Mutations in a helical minibinder against a lipocalin-like domain

The target is a lipocalin-like domain-containing protein from Verrucomicrobiales, with the sequence: MKNSSLLSLVLSSMFLLSGTSSRAENLAEILESAGLGTLIGTWVDQDTNGQAISLTYTWRIKDRVLGLSIKAPGDDSEGLIAVDPESGEVMQVSADENGGVGMGQWTEENGVATLILKTVDSDKKEETVKVSHRIENDQLIVGLQNSTTGDAGAITLVRKAE

The starting design is a minibinder of 90 residues: EKEKKKRFKKKIDKALKKLETKEEAKKAKKIVKKFLEKKAEKGNKDAETALRVGERWRGFGAKGVIKVMLGLIPDLSDEELDELLKEILQ

Backbone model:
Amino acid sequence: MKNSSLLSLVLSSMFLLSGTSSRAENLAEILESAGLGTLIGTWVDQDTNGQAISLTYTWRIKDRVLGLSIKAPGDDSEGLIAVDPESGEVMQVSADENGGVGMGQWTEENGVATLILKTVDSDKKEETVKVSHRIENDQLIVGLQNSTTGDAGAITLVRKAE
Amino acid sequence: EKEKKKRFKKKIDKALKKLETKEEAKKAKKIVKKFLEKKAEKGNKDAETALRVGERWRGFGAKGVIKVMLGLIPDLSDEELDELLKEILQ
Repeated sequence: MKNSSLLSLVLSSMFLLSGTSSRAENLAEILESAGLGTLIGTWVDQDTNGQAISLTYTWRIKDRVLGLSIKAPGDDSEGLIAVDPESGEVMQVSADENGGVGMGQWTEENGVATLILKTVDSDKKEETVKVSHRIENDQLIVGLQNSTTGDAGAITLVRKAE
Repeated sequence: EKEKKKRFKKKIDKALKKLETKEEAKKAKKIVKKFLEKKAEKGNKDAETALRVGERWRGFGAKGVIKVMLGLIPDLSDEELDELLKEILQ
């Protein structure tokens, strides 16, 4: 039983109803119910139109495996997001160009989709980061809270023009 | 230009890896900010943008922000980078 957040609770509630159906909700359905139904596409920072950062969400396998590509100077990374069929949690694995890896799970905190990501860099240093996603007025607001360092911030991204 | 970007990335990554503490990384970020402030005072628009990005992203870890800020300066010379990284590692 997942008890860390509303998103985790919602996913657990789906499995509690599995006595009437054995099918878990697919990732596209989960994104829609979390207010992220329009997440697909490329999002860029307004200051540099993507030179500082761009995030591209694409279906690698329609409705089931979501790819995340992050482009930033010296910090490109790739991630895959899918539903763990046993727990019903939305899981993420990531790797970056510097040899770092991350593994985590998406949950919901106060109505906001939040990734709890544990990262290990090439020197085996570990960090825990919370990354929130919220779409409002066709803008993607990404919050970051590093539990290990105490750093916290937020950026607002807009859809890439074209 | 591709070879310069690869060379710069290698130099920056190597220097930042030697910063072992949060305090060292924050000090390095301050040094980079001062360097960019001097370029912005001389009218460098890329430096002005980099400073704005650095301010908005202050929660994203000092090493990552340094990489982004320096990556936004296409006319950074080898001499400027070498001097900057030397100061960071002092």

The site combines nonpolar side chains with acidic loops. From helix 3 of the binder, W57 and F60 reach a patch formed by target A52 and I53, in a loop, and L144, G153 and I155, in strands. Binder V68 and L72, on helix 4, also meet target A52. Salt bridges join binder R52 and R56 to target D47, and binder K9, K17, K22 and K67 to target E97, D123, D151 and D75, respectively. All structures and binding effects here are computed estimates that await experimental testing.

The first design combines the binder mutations K26Y and V53F. K26, on helix 2, has no lasting contact with the target, while V53, on helix 3, grazes target D47, T48 and A52. On this prediction, the pair would make binding much weaker. The variant has no reliable placement on the target. A phenyl ring may be too large to sit beside that loop, although the tyrosine could also contribute. The starting sequence remains the working design, the one on which mutations are made until a variant surpasses it.

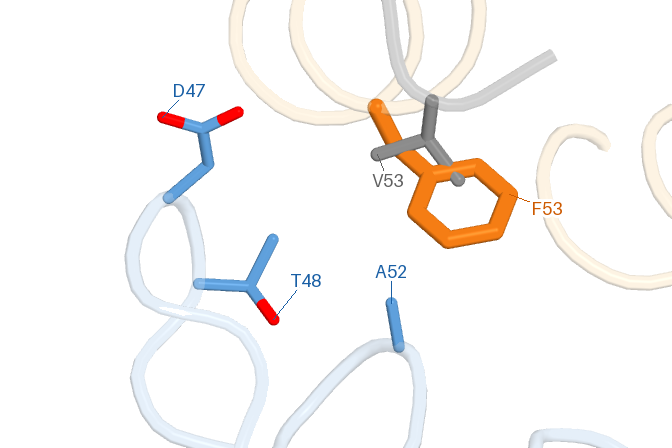
Binder V53F beside target D47, T48 and A52, with the old side chain in gray, the new one in orange and target residues in blue. Throughout, dashed lines are the polar contacts of just the one model drawn; the text goes by what most predictions agree on, which may be fewer bonds.

The next design carries K17R, at the helix 1 lysine paired with target D123, and V68L, at the valine resting on target A52. Relative to the working design, these mutations are predicted to weaken the association. The geometry of the complex becomes uncertain. Both preserve chemical character, so side-chain shape may matter at one position or both.

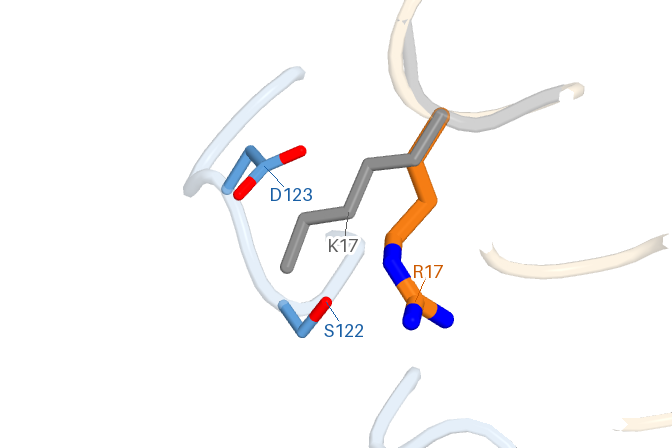
Binder K17R near target S122 and D123, with the variant superimposed on the earlier design's pose.

V53L alone lengthens the valine that lies at the edge of target D47, T48 and A52. For this variant, modelled binding deteriorates. No dependable contacts emerge, but the result suggests that the position suits a compact side chain, in keeping with the phenylalanine design.

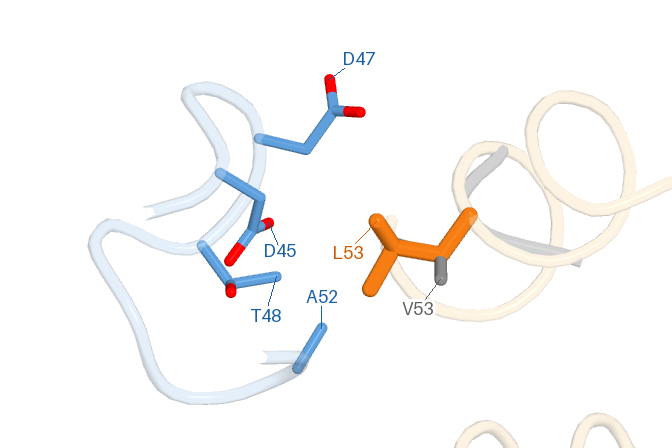
Binder V53L near target D45, D47, T48 and A52, with the variant superimposed on the earlier design's pose.

V68A shortens the helix 4 side chain that meets target A52. The calculation indicates that this would make binding weaker, and it leaves the binder's position unresolved. Alanine is favorable in helices, so lost nonpolar contact is a likelier cause than an unwinding helix.

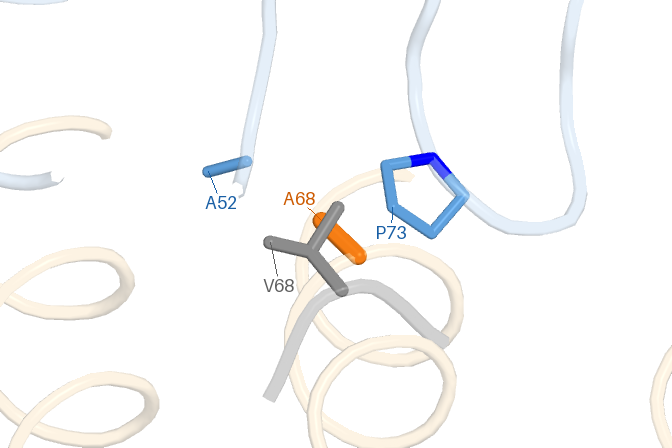
Binder V68A with target A52 and P73.

R52Y and W57Y place tyrosines on helix 3. R52 lies against target D47 and pairs with its charge, while W57 covers target A52, I53 and I155. Compared with the working design, the computed association is weaker. No bound arrangement can be trusted. Removing a salt bridge could be responsible, as could bringing a hydroxyl group to a nonpolar patch.

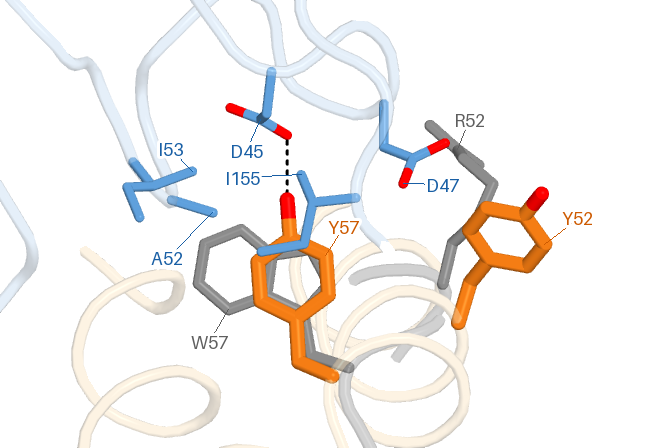
Binder W57Y and R52Y with target D45, D47, A52, I53 and I155.

Another design joins R56W to K67M, replacing residues that form salt bridges with target D47 and D75, respectively. Binding is expected to deteriorate. The model cannot place this variant with assurance. Neither new side chain can balance an aspartate's charge, which plausibly explains the loss, though their shares cannot be separated.

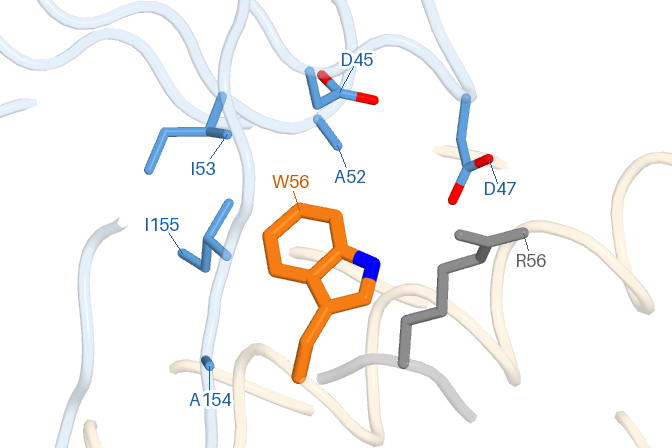
Binder R56W with target D45, D47, A52, I53, A154 and I155.

W57E exchanges the tryptophan over target A52, I53 and I155 for glutamate. On this prediction, binding would be far weaker. No well-defined complex results. Burying a carboxylate against hydrocarbon strips away its water without supplying a partner, and the target's nearby aspartates may repel it as well.

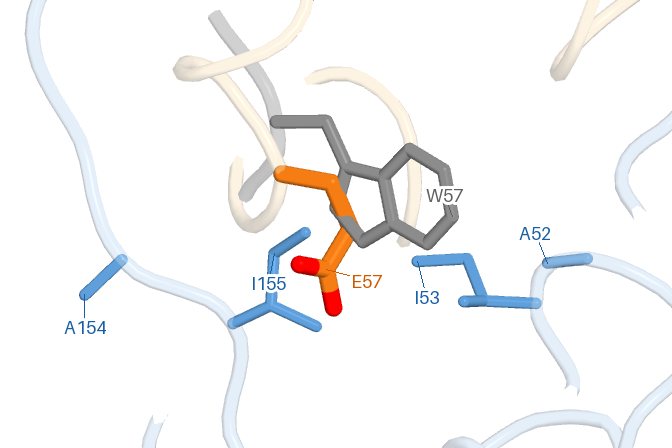
Binder W57E with target A52, I53, A154 and I155.

G71M adds a side chain to helix 4, where glycine only brushes target P73. Relative to the working design, the mutation is predicted to strengthen the association. M71 rests on the proline, and binder K67 settles against target D75, although binder K9 loses its salt bridge to target E97. Methionine probably fills vacant space over the nonpolar ring, and replacing glycine may also steady the helix. This variant becomes the working design.

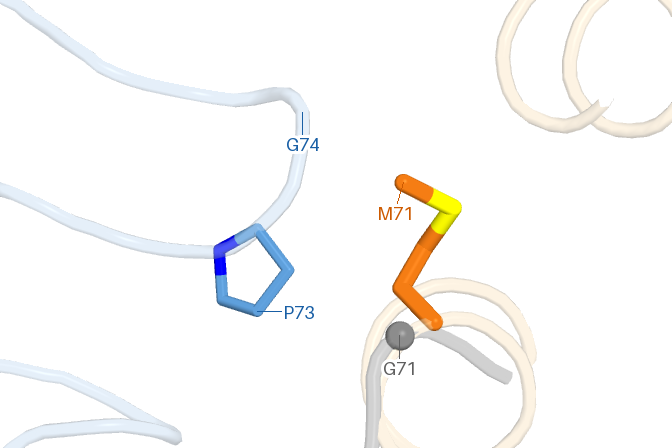
Binder G71M with target P73 and G74.

On that background, K17H alters the partner of target D123, and L72N alters a leucine lying against target Q51 and A52. For this variant, predicted binding declines. The binder shifts: H17 meets target P73 and G74, and N72 only skims target D47. Binder K9 leaves target G74, E97 and N98 for Q51, while binder D13 reaches target P73 and binder E23 pairs with target K125. These new contacts apparently fail to repay the loss of the original ion pair and packing.

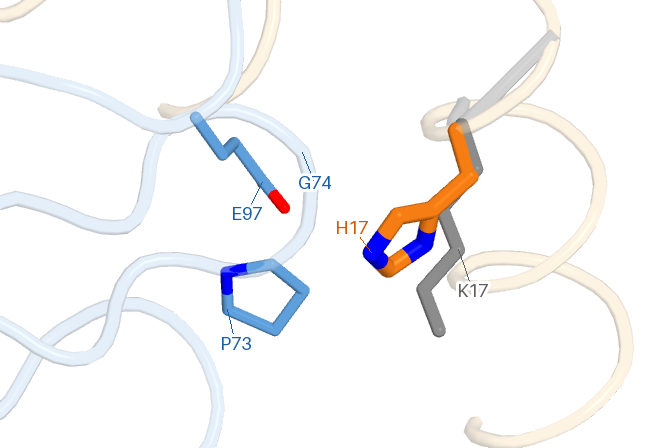
Binder K17H with target P73, G74 and E97, the old binder being superimposed on the new pose.

K22Q is next combined with R52H. K22, on helix 2, hydrogen-bonds to the backbone of target T149 and pairs with target D151, while R52 pairs with target D47. The mutations would, by computation, make binding weaker. In a shifted complex, Q22 bonds to the backbone of target T148 and touches T149, and H52 lies against target D47 with a hydrogen bond. Binder G59 loses a backbone hydrogen bond to target A152, and binder F60 withdraws from target G153 and A154. Neutral hydrogen bonds seem to be poor substitutes for charge at one or both positions.

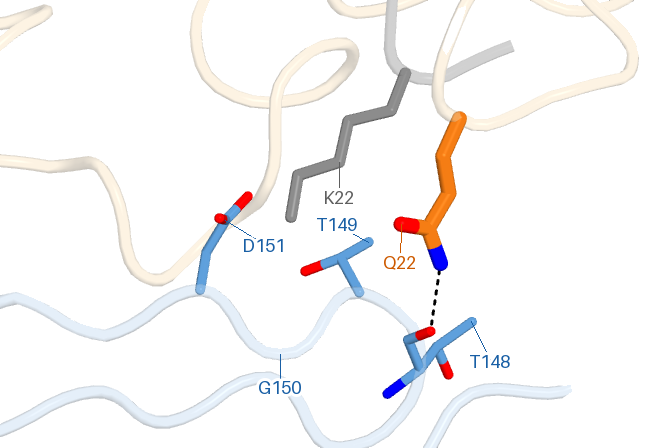
Binder K22Q with target T148, T149, G150 and D151.

G59Y introduces a ring at the helix 3 glycine whose backbone bonds to that of target A152. Against the working design, the modelled association is greatly weakened. The binder finds no convincing position. Where two main chains approach so closely, there is probably no room for tyrosine.

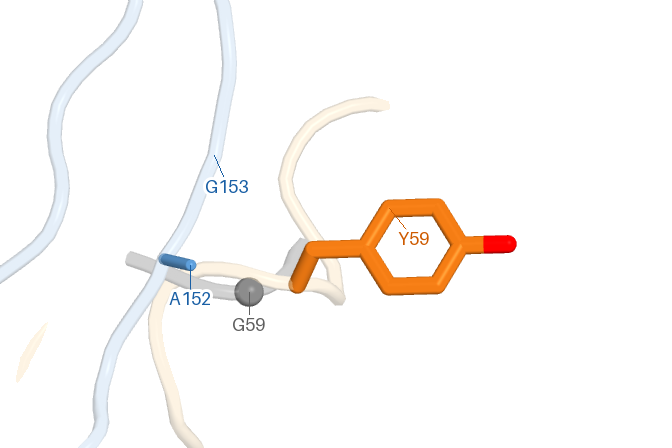
Binder G59Y with target A152 and G153.

R58K and F60A change the residues flanking that glycine. R58 lightly touches target A152 and G153, whereas F60 spreads across target L144, G153, A154 and I155. Binding of this variant is predicted to deteriorate. K58 makes only glancing contact with target D151 and A152, as does A60 with target N146. The binder also loses the K22 salt bridge and the G59 backbone bond. The uncovered nonpolar strand surface is the likeliest cause, though F60A is not examined alone.

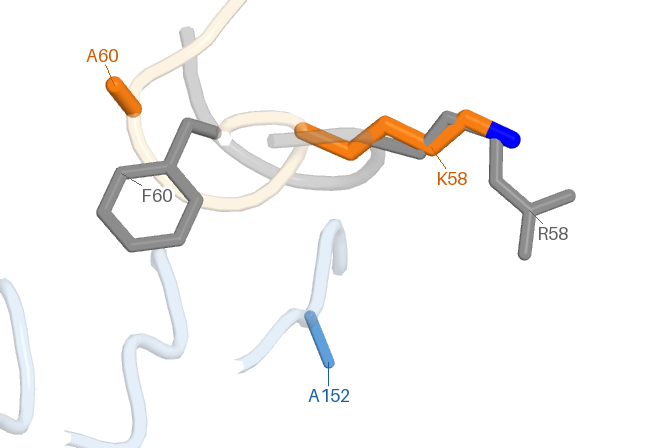
Binder F60A and R58K with target A152, the old binder being superimposed on the new pose.

K22F puts an aromatic residue in place of the lysine that engages target T149 and D151. On this prediction, it would make binding weaker. F22 finds no persistent partner, binder G59 loses its bond to target A152, and binder F60 parts from target G153 and A154. The same losses accompany the design containing K22Q, suggesting that a basic residue here helps hold this edge of the interface.

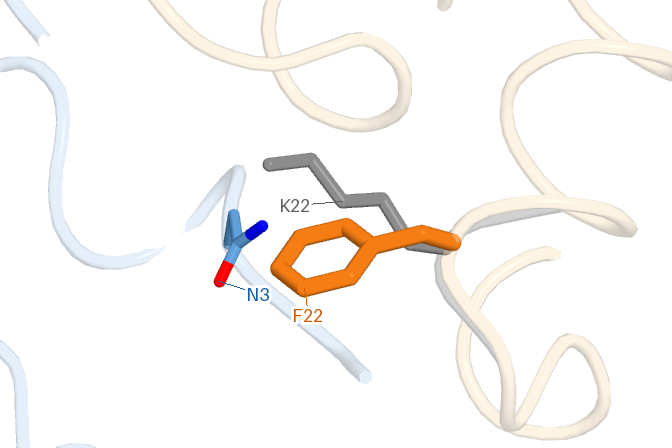
Binder K22F with target N3, the old binder being superimposed on the new pose.

R52Y returns, now with V53A. In the working design, R52 pairs with target D47 and V53 sits against target A52. Relative to that design, the predicted association is much weaker. The bound structure is too uncertain to interpret, but losing both charge and packing may release the target loop. Every design that replaces R52 fares worse, though each carries a second mutation.

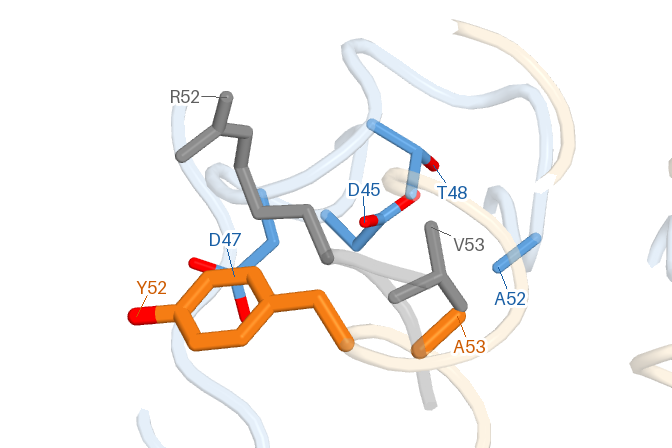
Binder V53A and R52Y with target D45, D47, T48 and A52.

W57L and F60I exchange aromatic side chains for aliphatic ones. W57 contacts target A52, I53 and I155, and F60 contacts target L144, G153, A154 and I155. For this variant, computed binding improves. L57 retains target I53 and I155, and I60 retains target L144 and I155. Binder V53 and R56 gain packing against target D47 and Q46, respectively, while the hydrogen bonds from binder K22 to target T149 and from binder G59 to target A152 disappear. Smaller residues that remain substantially hydrophobic may let helix 3 settle closer to the loop while still covering the patch. Both mutations enter the working design, and the credit belongs to the pair.

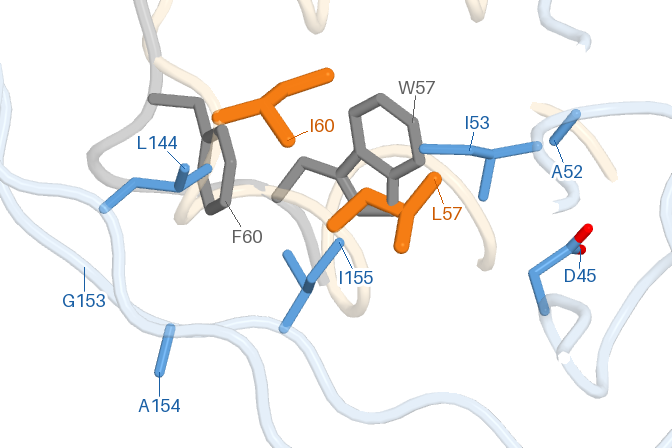
Binder F60I and W57L with target D45, A52, I53, L144, G153, A154 and I155.

K22R is then combined with V68I. At this stage K22 hydrogen-bonds to the backbone of target G150, and V68 still rests on target A52. On this prediction, the mutations would make binding stronger. R22 lies against target G150 and forms a salt bridge with target D151, while I68 keeps the contact with target A52. Arginine offers reach along with the charge that glutamine and phenylalanine lack. Isoleucine adds bulk while preserving valine's branching near the backbone, unlike leucine or alanine. Either feature could explain the gain, and both mutations are kept.

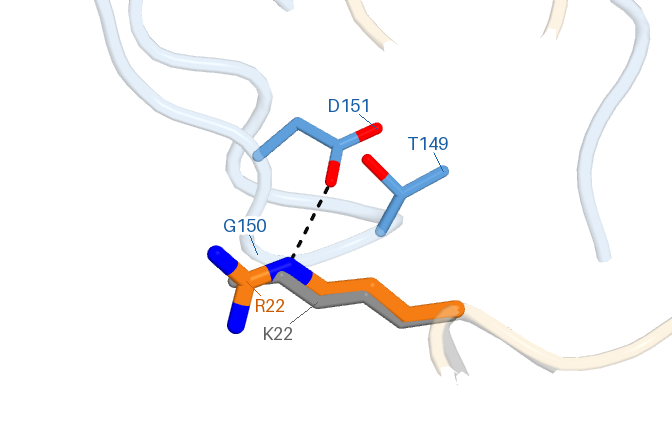
Binder K22R with target T149, G150 and D151.

The best design overall carries K22R, W57L, F60I, V68I and G71M. Its interface is modelled with confidence, and it is predicted to bind far better than the starting design. Its sequence is: EKEKKKRFKKKIDKALKKLETREEAKKAKKIVKKFLEKKAEKGNKDAETALRVGERLRGIGAKGVIKIMLMLIPDLSDEELDELLKEILQ

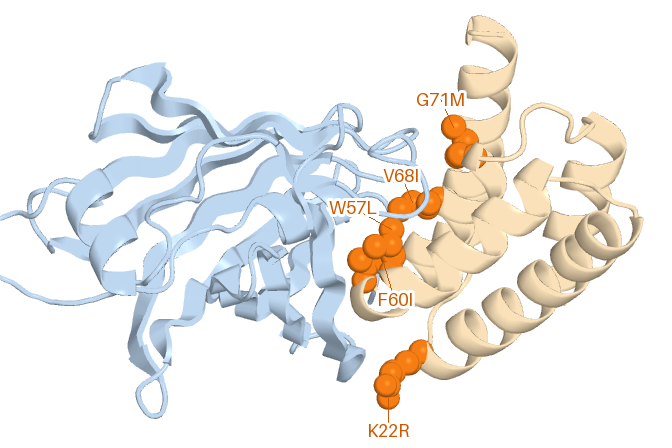
The whole final complex, with the target in pale blue, the binder in pale orange and side chains that differ from the start as orange spheres.

For this target, the predictions favor a binder with closely fitted nonpolar side chains on helices 3 and 4. Leucine at binder position 57 and isoleucine at 60 together suit the patch around target I53 and I155 better than the original aromatic pair. Valine at 53, valine or isoleucine at 68 and leucine at 72 surround target A52, and methionine at 71 covers target P73. Around these, the predictions favor positive charge facing the target's aspartates: binder R52 and R56 toward D47, K67 toward D75, K17 toward D123 and R22 toward D151. Several of these preferences rest on paired mutations and are correspondingly less certain.

The clearest things to avoid in the binder, judging by single mutations, are glutamate at 57 and a bulky replacement for glycine at 59, followed by a larger residue at 53, a smaller one at 68 and an uncharged ring at 22. The paired mutations also argue against trimming position 60 to alanine or removing the basic residues that face the acidic loops.